# A helical minibinder against a fungal decarboxylase domain

The surface this binder covers has two parts: a helical face that mixes small hydrophobic side chains with acidic ones, and an adjoining loop that presents methionine, phenylalanine and proline. It belongs to an oxo-4-hydroxy-4-carboxy-5-ureidoimidazoline decarboxylase domain-containing protein from Cantharellales.

Target sequence: MALKPWNEAESAGLTEKFLAETYGVLFEPSDIIDATLAPSIASTIAALPSDALPKSYSDLIDLAMKDIATWEDSERAVFISGHPRIGEVSNLSALSAAEQASKQTPPEVLARLEYLNDQYEKAFPGLRFITFVNGRSRAEIIPEMEGLLGFAPGEEAGVGMNFPGTDEWNGELERAVKDVGLIAKARVKGMGLE

Starting 93-residue binder: PTKEDFEKVKEKIERLDKKYKELSKKYGNLGKVLAEDLEILTAELLYVALKSGEEIDLDKIDKEAKEYGKYSPIHKEIVQMAKEEYLKLKAEQ

Structure prediction before any mutation:
């Protein structure tokens, strides 16, 4: 689904339905967007004076990230899980497919990413490894994941679980939430809407 | 983590359950969202119980994971992973 220019969207109204659809494009479709985020932002907008209303998609993202910062940690984890894994090749939104596009990612890179994603999700239950790739290739993400897991290059090892509530789990959640916001900002810019 | 921390996590679970029940009248798909949220809170509860020394009813956790797994396929997997790690770490104490 393509987003309209801001002036057309604003003229049609910043309804809960519009917000759910828009945030689904910017953050990936997920049930928590429909159930929690869109209703909350619609309520926030309804309470704003006219001179404080959002004036851009970037403003809508800022409102969302501010609201999400107040959520329980478990709710924020559910939110970030709407994004696909790095290296996923099926069931991608059009934007995720473009963001992860590489003409010929070698099979060994994909296999390593799959392994690292599996280990990451064991190490951080309920979290998905999210990073704003910012032009990096799939292969260039591997050292970041290995570093997070404490693996030497190419290493295969067991991981201990960082339970929700630990500093380690919380730190990864904070990093991932921040990067989801950066991805959304990059999406707006890439669509020419800024 | 203390007994107070354990009670705080239980309170989070209760607040979340109430919130989603109130919203379910308006939005028909909240069972999946609740199940996904509860798997994470259940893992947190296990951790805090381990560190605080509070008792936890593992049979109840298993029963609830079976129920919520109906709404979220991954829910049971995450809860079982966390329970296995909890039991391993408790045995090491």
């Amino acid at each position: 689904m393509a987003l309209k220019p801001w002036n057309e969207a604003e003229s049609a109204g910043l309804t809960e339905k519009f917000l759910a659809e828009t945030y689904g494009v910017l953050f990936e479709p997920s049930d928590i967007i429909d159930a929690t985020l869109a209703p909350s932002i619609a309520s926030t907008i309804a309470a704003l004076p006219s001179d404080a209303l959002p004036k851009s998609y970037s403003d809508l993202i800022d409102l969302a990230m501010k609201d999400i910062a107040t959520w329980e940690d478990s709710e924020r984890a559910v939110f970030i899980s709407g994004h696909p894994r790095i290296g996923e090749v099926s069931n991608l939104s059009a934007l995720s497919a473009a963001e992860q596009a590489s003409k010929q990612t070698p099979p060994e890179v994909l296999a390593r990413l799959e392994y690292l994603n599996d280990q990451y999700e064991k190490a951080f239950p309920g979290l998905r490894f999210i990073t704003f790739v910012n032009g990096r290739s799939r292969a260039e993400i591997i050292p970041e994941m290995e570093g997070l897991l404490g693996f030497a290059p190419g290493e295969e090892a067991g991981v201990g679980m960082n339970f929700p509530g630990t500093d380690e789990w919380n730190g990864e959640l904070e990093r991932a939430v921040k990067d989801v916001g950066l991805i959304a900002k990059a999406r707006v810019k890439g669509m020419g809407l800024e | 983590p203390t007994k107070e921390d354990f009670e705080k996590v239980k309170e989070k679970i209760e607040r979340l359950d109430k919130k989603y029940k109130e919203l379910s009248k308006k939005y028909g798909n909240l069972g999946k969202v609740l199940a996904e949220d509860l798997e994470i809170l259940t893992a947190e509860l296990l951790y805090v119980a381990l560190k605080s020394g509070e008792e936890i009813d593992l049979d109840k956790i298993d029963k609830e994971a079976k129920e919520y797994g109906k709404y979220s396929p991954i829910h049971k997997e995450i809860v079982q992973m966390a329970k296995e790690e909890y039991l391993k770490l408790k045995a090491e104490q």

The binder's helix 2 runs across the site, from target Asp31 and Ile32, past Ser74 and Val78, to the loop around Pro164. Helix 4 meets target Met161 and Phe163 in that loop, and helix 1 forms a salt bridge with target Glu16. All structures and outcomes here are computed predictions rather than measurements.

## The central helix and its neighbours

Round 1 makes E36L+I74E. Binder Glu36 lies against target Val78, while Ile74 has no steady partner. The pair ranks higher and becomes the current lead. Leu36 keeps the Val78 contact, and binder Glu74 stays out of the interface. Leucine probably suits a valine neighbour better than a carboxylate does, though neither mutation is tested alone.

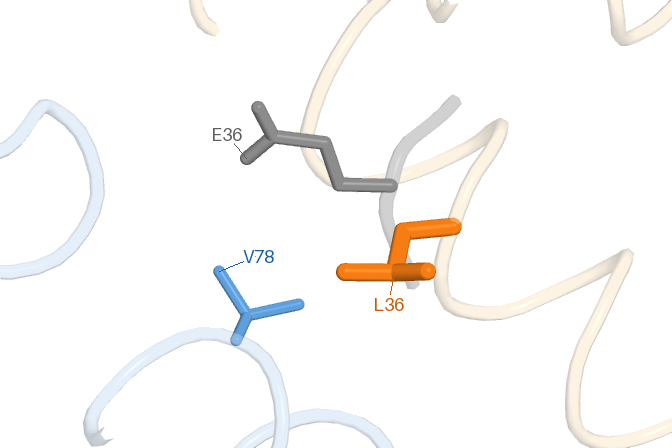
E36L beside target Val78, with the old side chain gray, the new one orange and the target blue. In every panel, a dashed line is a polar contact in that particular model; a bond that most other predictions lack is treated as absent in the text.

In round 2, E44L+Y47R replaces binder Glu44, which touches target Pro164 and Gly165, and binder Tyr47, which rests on target Phe163 and Thr166. The variant ranks far lower. No reliable binding pose emerges, perhaps because arginine cannot replace an aromatic ring against the loop, although Leu44 may contribute.

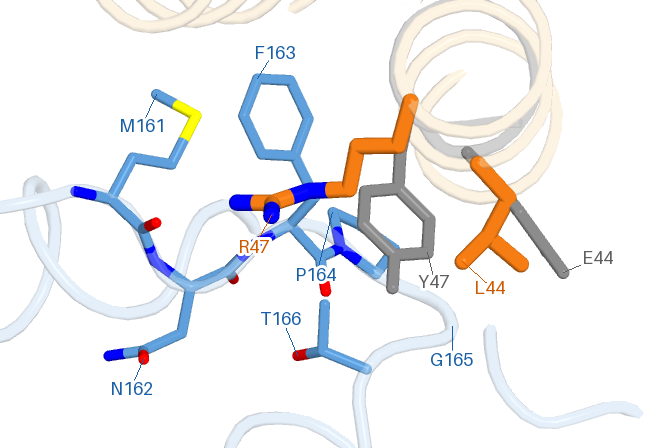
E44L+Y47R overlaid on the lead's pose, beside target residues Met161 to Thr166.

Round 3 tries L36V+E85F, where binder Leu36 touches target Val78 and binder Glu85 touches target Met161 and Phe163. This is predicted to be deleterious. The pose shifts: Val36 adds target Ser74 and Phe85 adds target Val159 and Gly160, but binder Asp37 loses its hydrogen bond to Ser74. The bulky ring may gain its contacts by unseating helix 2.

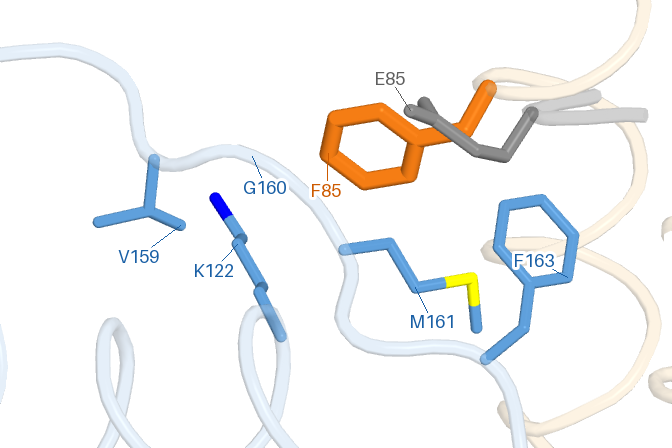
E85F with target Lys122, Val159, Gly160, Met161 and Phe163.

Round 4 brings L23K+E44M. Binder Leu23 has no steady contact, and Glu44 sits on target Pro164 and Gly165. The result ranks higher and takes over as the current lead. Met44 keeps both partners, while Lys23 finds none. The binder repositions, its Lys8 reaching target Gly165 and Asp167 and its Lys12 pairing with target Asp73. These indirect gains may explain the improvement.

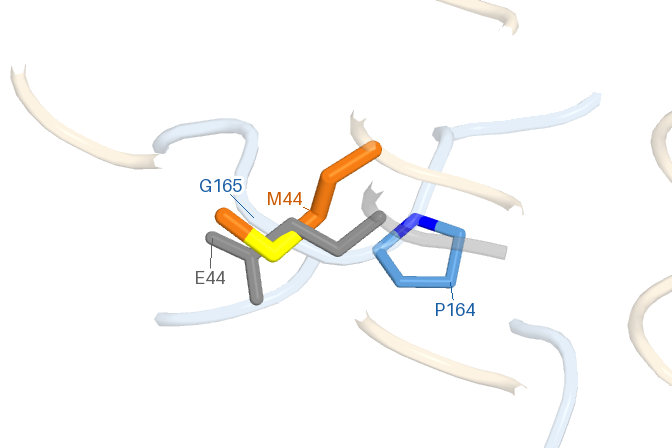
E44M against target Pro164 and Gly165.

## Helix 4 beside target Met161

For round 5 the mutations are K32S+E85I. Binder Lys32 now only grazes target Val78, while Glu85 contacts target Met161 and Phe163 and hydrogen-bonds to the Met161 backbone. The pair is predicted to be strongly deleterious, and the binder cannot be placed with confidence. A β-branched side chain may fit poorly against the loop, but losing the lysine could also matter.

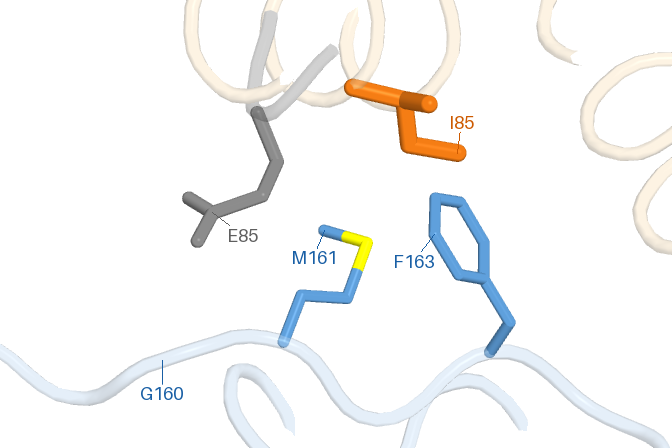
E85I near target Gly160, Met161 and Phe163.

Round 6, L16Q+E85A, changes the same glutamate along with binder Leu16, which has no steady contact. It ranks far higher and is carried forward as the current lead. Ala85 still touches target Met161 and Phe163. In the shifted pose, binder Gln16 and Tyr20 hydrogen-bond to target Glu75, binder Lys12 moves to target Glu72, and the Lys8 contacts disappear. One reading is that a small residue at 85 lets the whole bundle settle, though this round cannot separate the mutations.

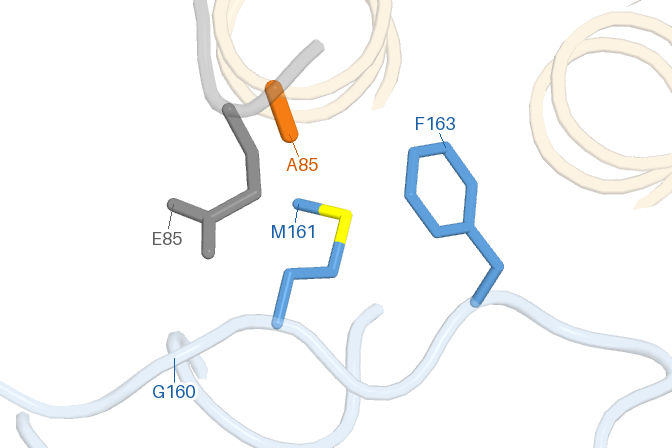
E85A near target Gly160, Met161 and Phe163.

## Target Pro164 and the acidic patch

Round 7 tests M44E+I61L. Binder Met44 touches target Pro164, and Ile61 in helix 3 has no steady partner. The ranking is essentially unchanged, so the lead stays. Glu44 contacts target Pro164 and Gly165, and Leu61 contacts nothing steadily. The aliphatic stem of glutamate may serve the proline as well as methionine does.

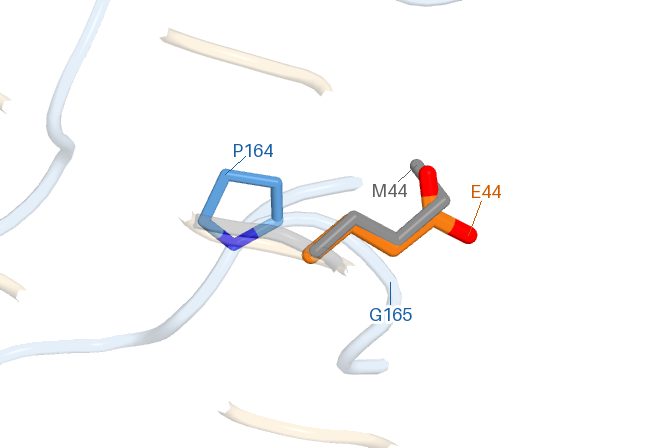
M44E beside target Pro164 and Gly165.

In round 8, K12R+M44E pairs that mutation with a change to binder Lys12, the salt-bridge partner of target Glu72. It is predicted to be neutral and is not kept. Arg12 preserves the bridge, suggesting that either positive side chain will do.

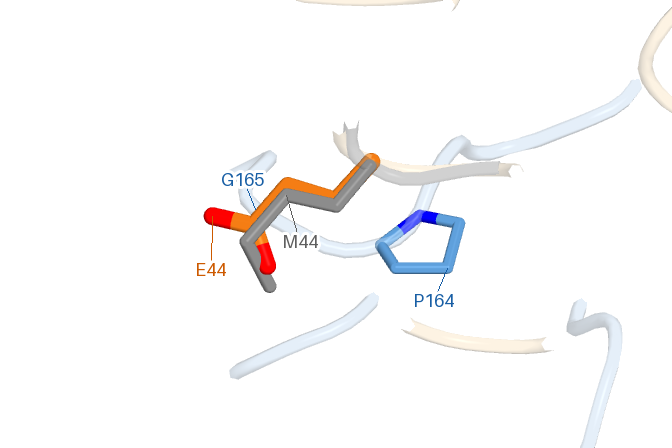
M44E with target Pro164 and Gly165.

Round 9, Q16M+M44E, again alters the Pro164 contact and replaces binder Gln16, which hydrogen-bonds to target Glu75. It ranks level with the lead, which is retained. Met16 lies along target Glu72 and Glu75, and binder Lys12 loses its salt bridge. Added packing may offset the lost polar contacts.

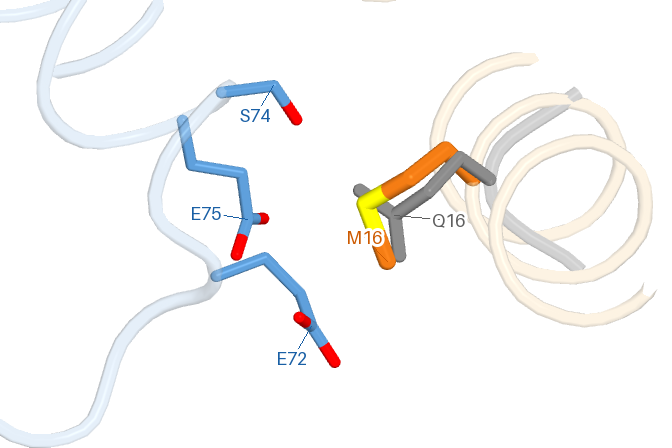
Q16M near target Glu72, Ser74 and Glu75.

Round 10 makes D37I+V79Y. Binder Asp37 hydrogen-bonds to target Ser74 but sits near the like charge of Glu75, and binder Val79 has no steady contact. The predicted effect is neutral, leaving the lead in place. Ile37 nestles against target Ser74 and Val78, Tyr79 finds no partner, and binder Gln16 loses its hydrogen bond. Hydrophobic contact and relief of repulsion seem to balance the missing bonds.

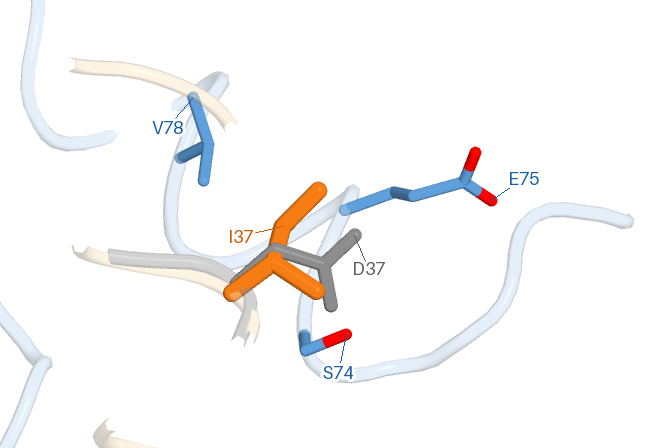
D37I among target Ser74, Glu75 and Val78.

## The two ends of the interface

Round 11 applies Y27S+Y47K. Binder Tyr27 hydrogen-bonds to target Glu16 and covers Ala35 and Pro39, while binder Tyr47 lies on target Phe163 and Thr166. The variant ranks far lower and has no dependable pose. Removing a ring from each end probably costs too much packing, though the share of each is unknown.

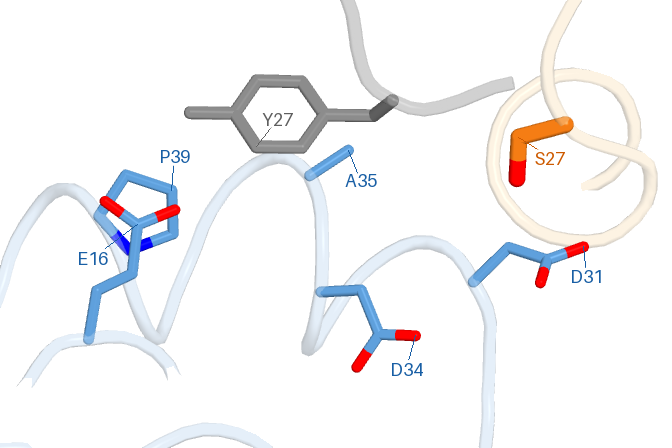
Y27S overlaid on the lead's pose, near target Glu16, Asp34, Ala35 and Pro39.

With M44Y+Y47I, round 12 changes the binder residues facing target Pro164, Phe163 and Thr166. The prediction is strongly deleterious, again without a trustworthy pose. A ring at 44 apparently cannot stand in for the one at 47, and may itself crowd the loop.

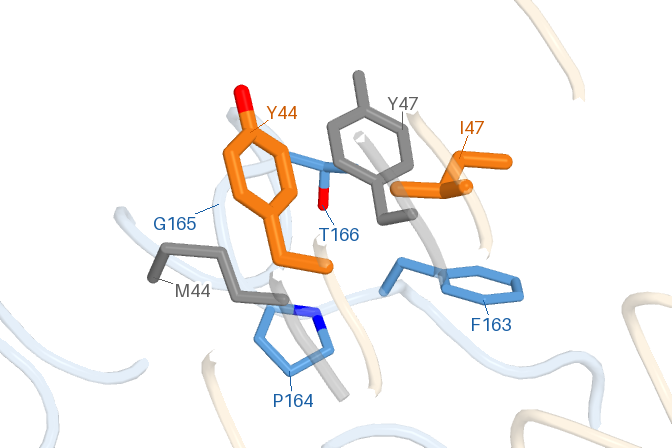
M44Y+Y47I beside target Phe163, Pro164, Gly165 and Thr166.

Round 13, D37Y+Y47W, enlarges binder Asp37, the partner of target Ser74, and binder Tyr47 on the loop. It ranks far lower. Tyr37 touches target Ile32, Ser74, Glu75 and Val78, and Trp47 spans target Phe163, Gly165 and Thr166. However, binder Arg15, Gln16 and Lys19 lose their polar links to target Glu72 and Glu75, so the added bulk may hold helix 1 away from the acidic patch.

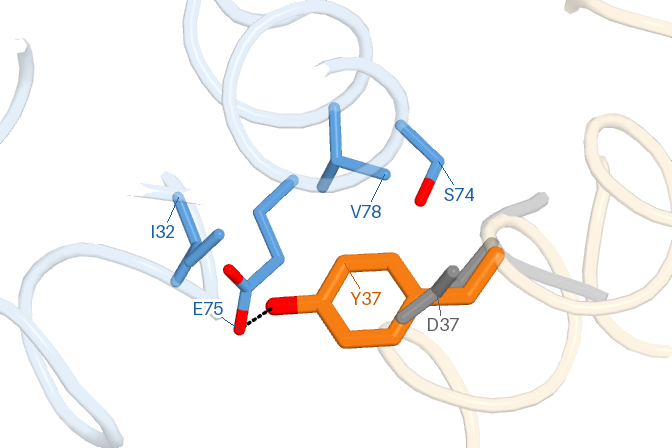
D37Y among target Ile32, Ser74, Glu75 and Val78.

Round 14 introduces L41I+A85P. Binder Leu41 touches target Ser74, and binder Ala85 touches target Met161 and Phe163. These mutations are predicted to be highly deleterious, and the binder's placement becomes uncertain. Proline lacks the backbone NH that a helix needs and likely distorts helix 4, though Ile41 cannot be excluded.

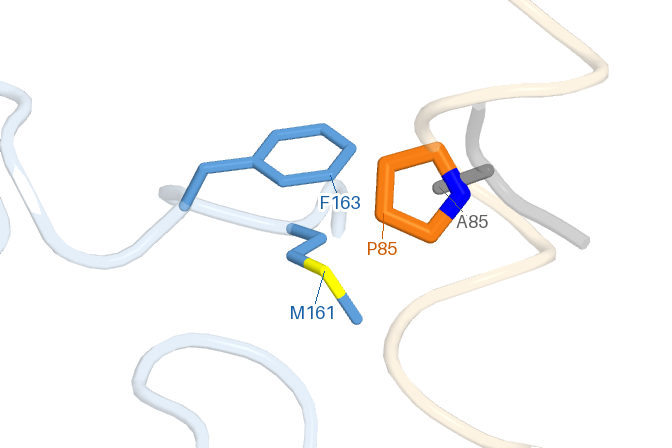
A85P overlaid on the lead's pose, beside target Met161 and Phe163.

## The target's helical face

In round 15, K23L+M44E restores two starting residues. In the current lead, Lys23 hydrogen-bonds to the backbone of target Ala35, and Met44 touches target Pro164. The variant ranks about the same and is not adopted. Leu23 just brushes target Ala35 and Thr36, while Glu44 meets Pro164 and Gly165. The advantage seen in round 4 thus seems to depend on the surrounding design.

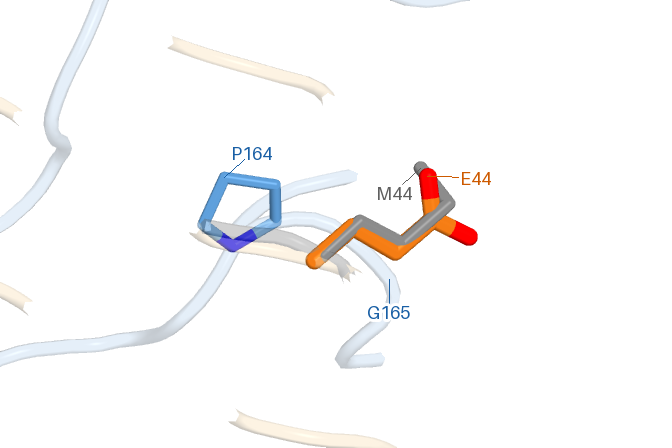
M44E next to target Pro164 and Gly165.

Round 16, Q16L+M44E, replaces the binder's partners for target Glu75 and Pro164. It is predicted to be neutral, and the lead holds. Leu16 rests against target Glu72 and Glu75, and Glu44 behaves as before. Since glutamine at 16 is dispensable here, E85A is the likelier source of the gain in round 6.

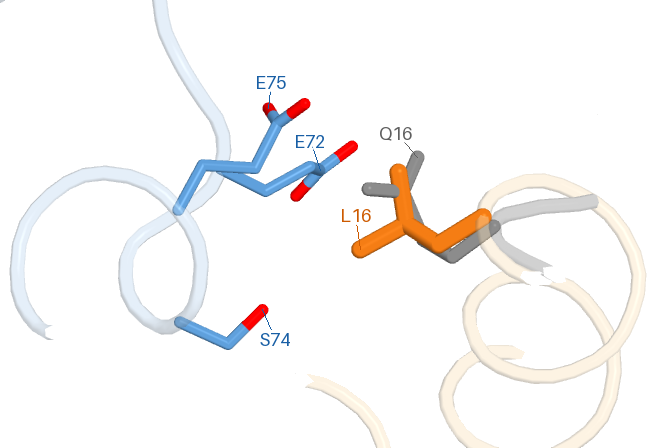
Q16L near target Glu72, Ser74 and Glu75.

Round 17 tests Y20H+L89K. Binder Tyr20 hydrogen-bonds to target Thr36 and Glu75, and binder Leu89 leans on target Phe163. The pair ranks far lower. Neither new residue holds a steady contact, and binder Gln16 and Lys23 lose their hydrogen bonds. Histidine may be too short to bridge the gap, and lysine too polar for the phenylalanine.

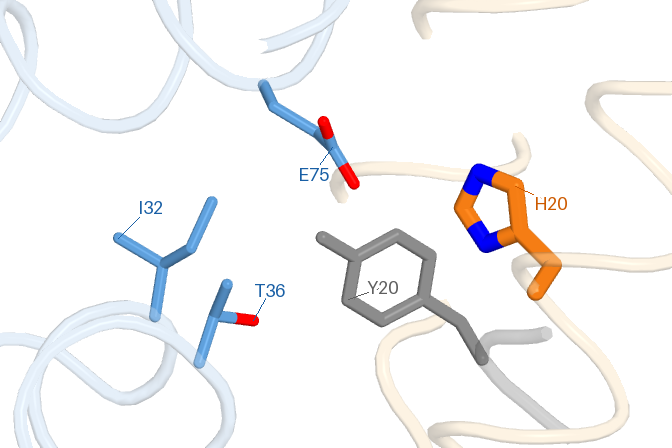
Y20H with target Ile32, Thr36 and Glu75.

Round 18 makes L36D+A82S, where binder Leu36 touches target Val78 and binder Ala82 touches target Met161. A strongly deleterious effect is predicted, with no reliable pose. Both mutations put polar groups against hydrophobic ones, and the cost of shedding their water is a plausible cause.

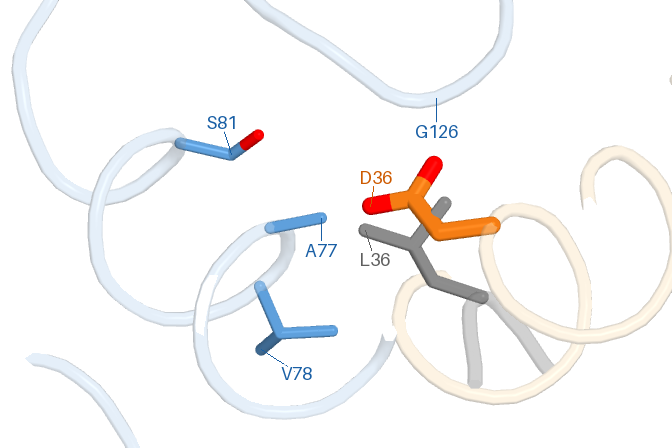
L36D near target Ala77, Val78, Ser81 and Gly126.

## The whole interface

The best design is the lead from round 6, carrying L16Q+L23K+E36L+E44M+I74E+E85A. It ranks far higher than the start, and its predicted interface is confident.

Final sequence: PTKEDFEKVKEKIERQDKKYKEKSKKYGNLGKVLALDLEILTAMLLYVALKSGEEIDLDKIDKEAKEYGKYSPEHKEIVQMAKEAYLKLKAEQ

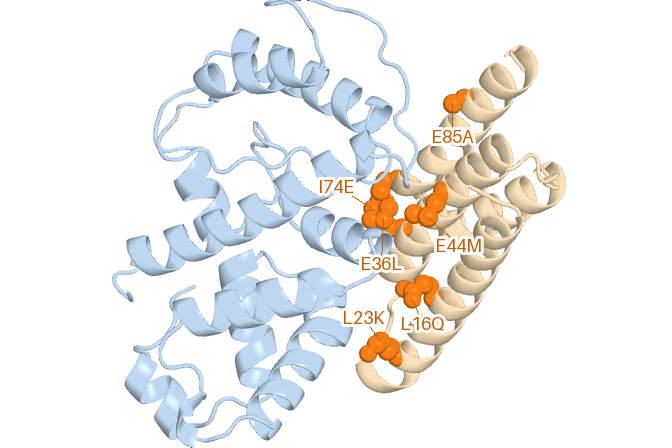
The final complex, with the target pale blue, the binder pale orange and side chains that differ from the start as orange spheres.

Against the target loop from Met161 to Thr166, the predictions favor a close hydrophobic fit from binder Tyr47, Ala82, Leu89 and especially a small alanine at 85. Along helix 2, they favor Leu36 on target Val78. Binder Val33, Ile40 and Ala43 also supply contacts but are never varied. On helix 1, they favor tyrosines at 20 and 27, which combine packing with hydrogen bonds, and positive side chains at 12, 15 and 19 facing target Glu72 and Glu75.

Other binder positions look permissive: 16 accepts glutamine, methionine or leucine, 44 accepts methionine or glutamate, and 37 accepts aspartate or isoleucine. Although paired mutations leave individual blame uncertain, the predictions disfavor replacing the interface tyrosines, putting bulk or proline at 85, adding rings at 37 or 44, and placing polar side chains at 36, 82 or 89.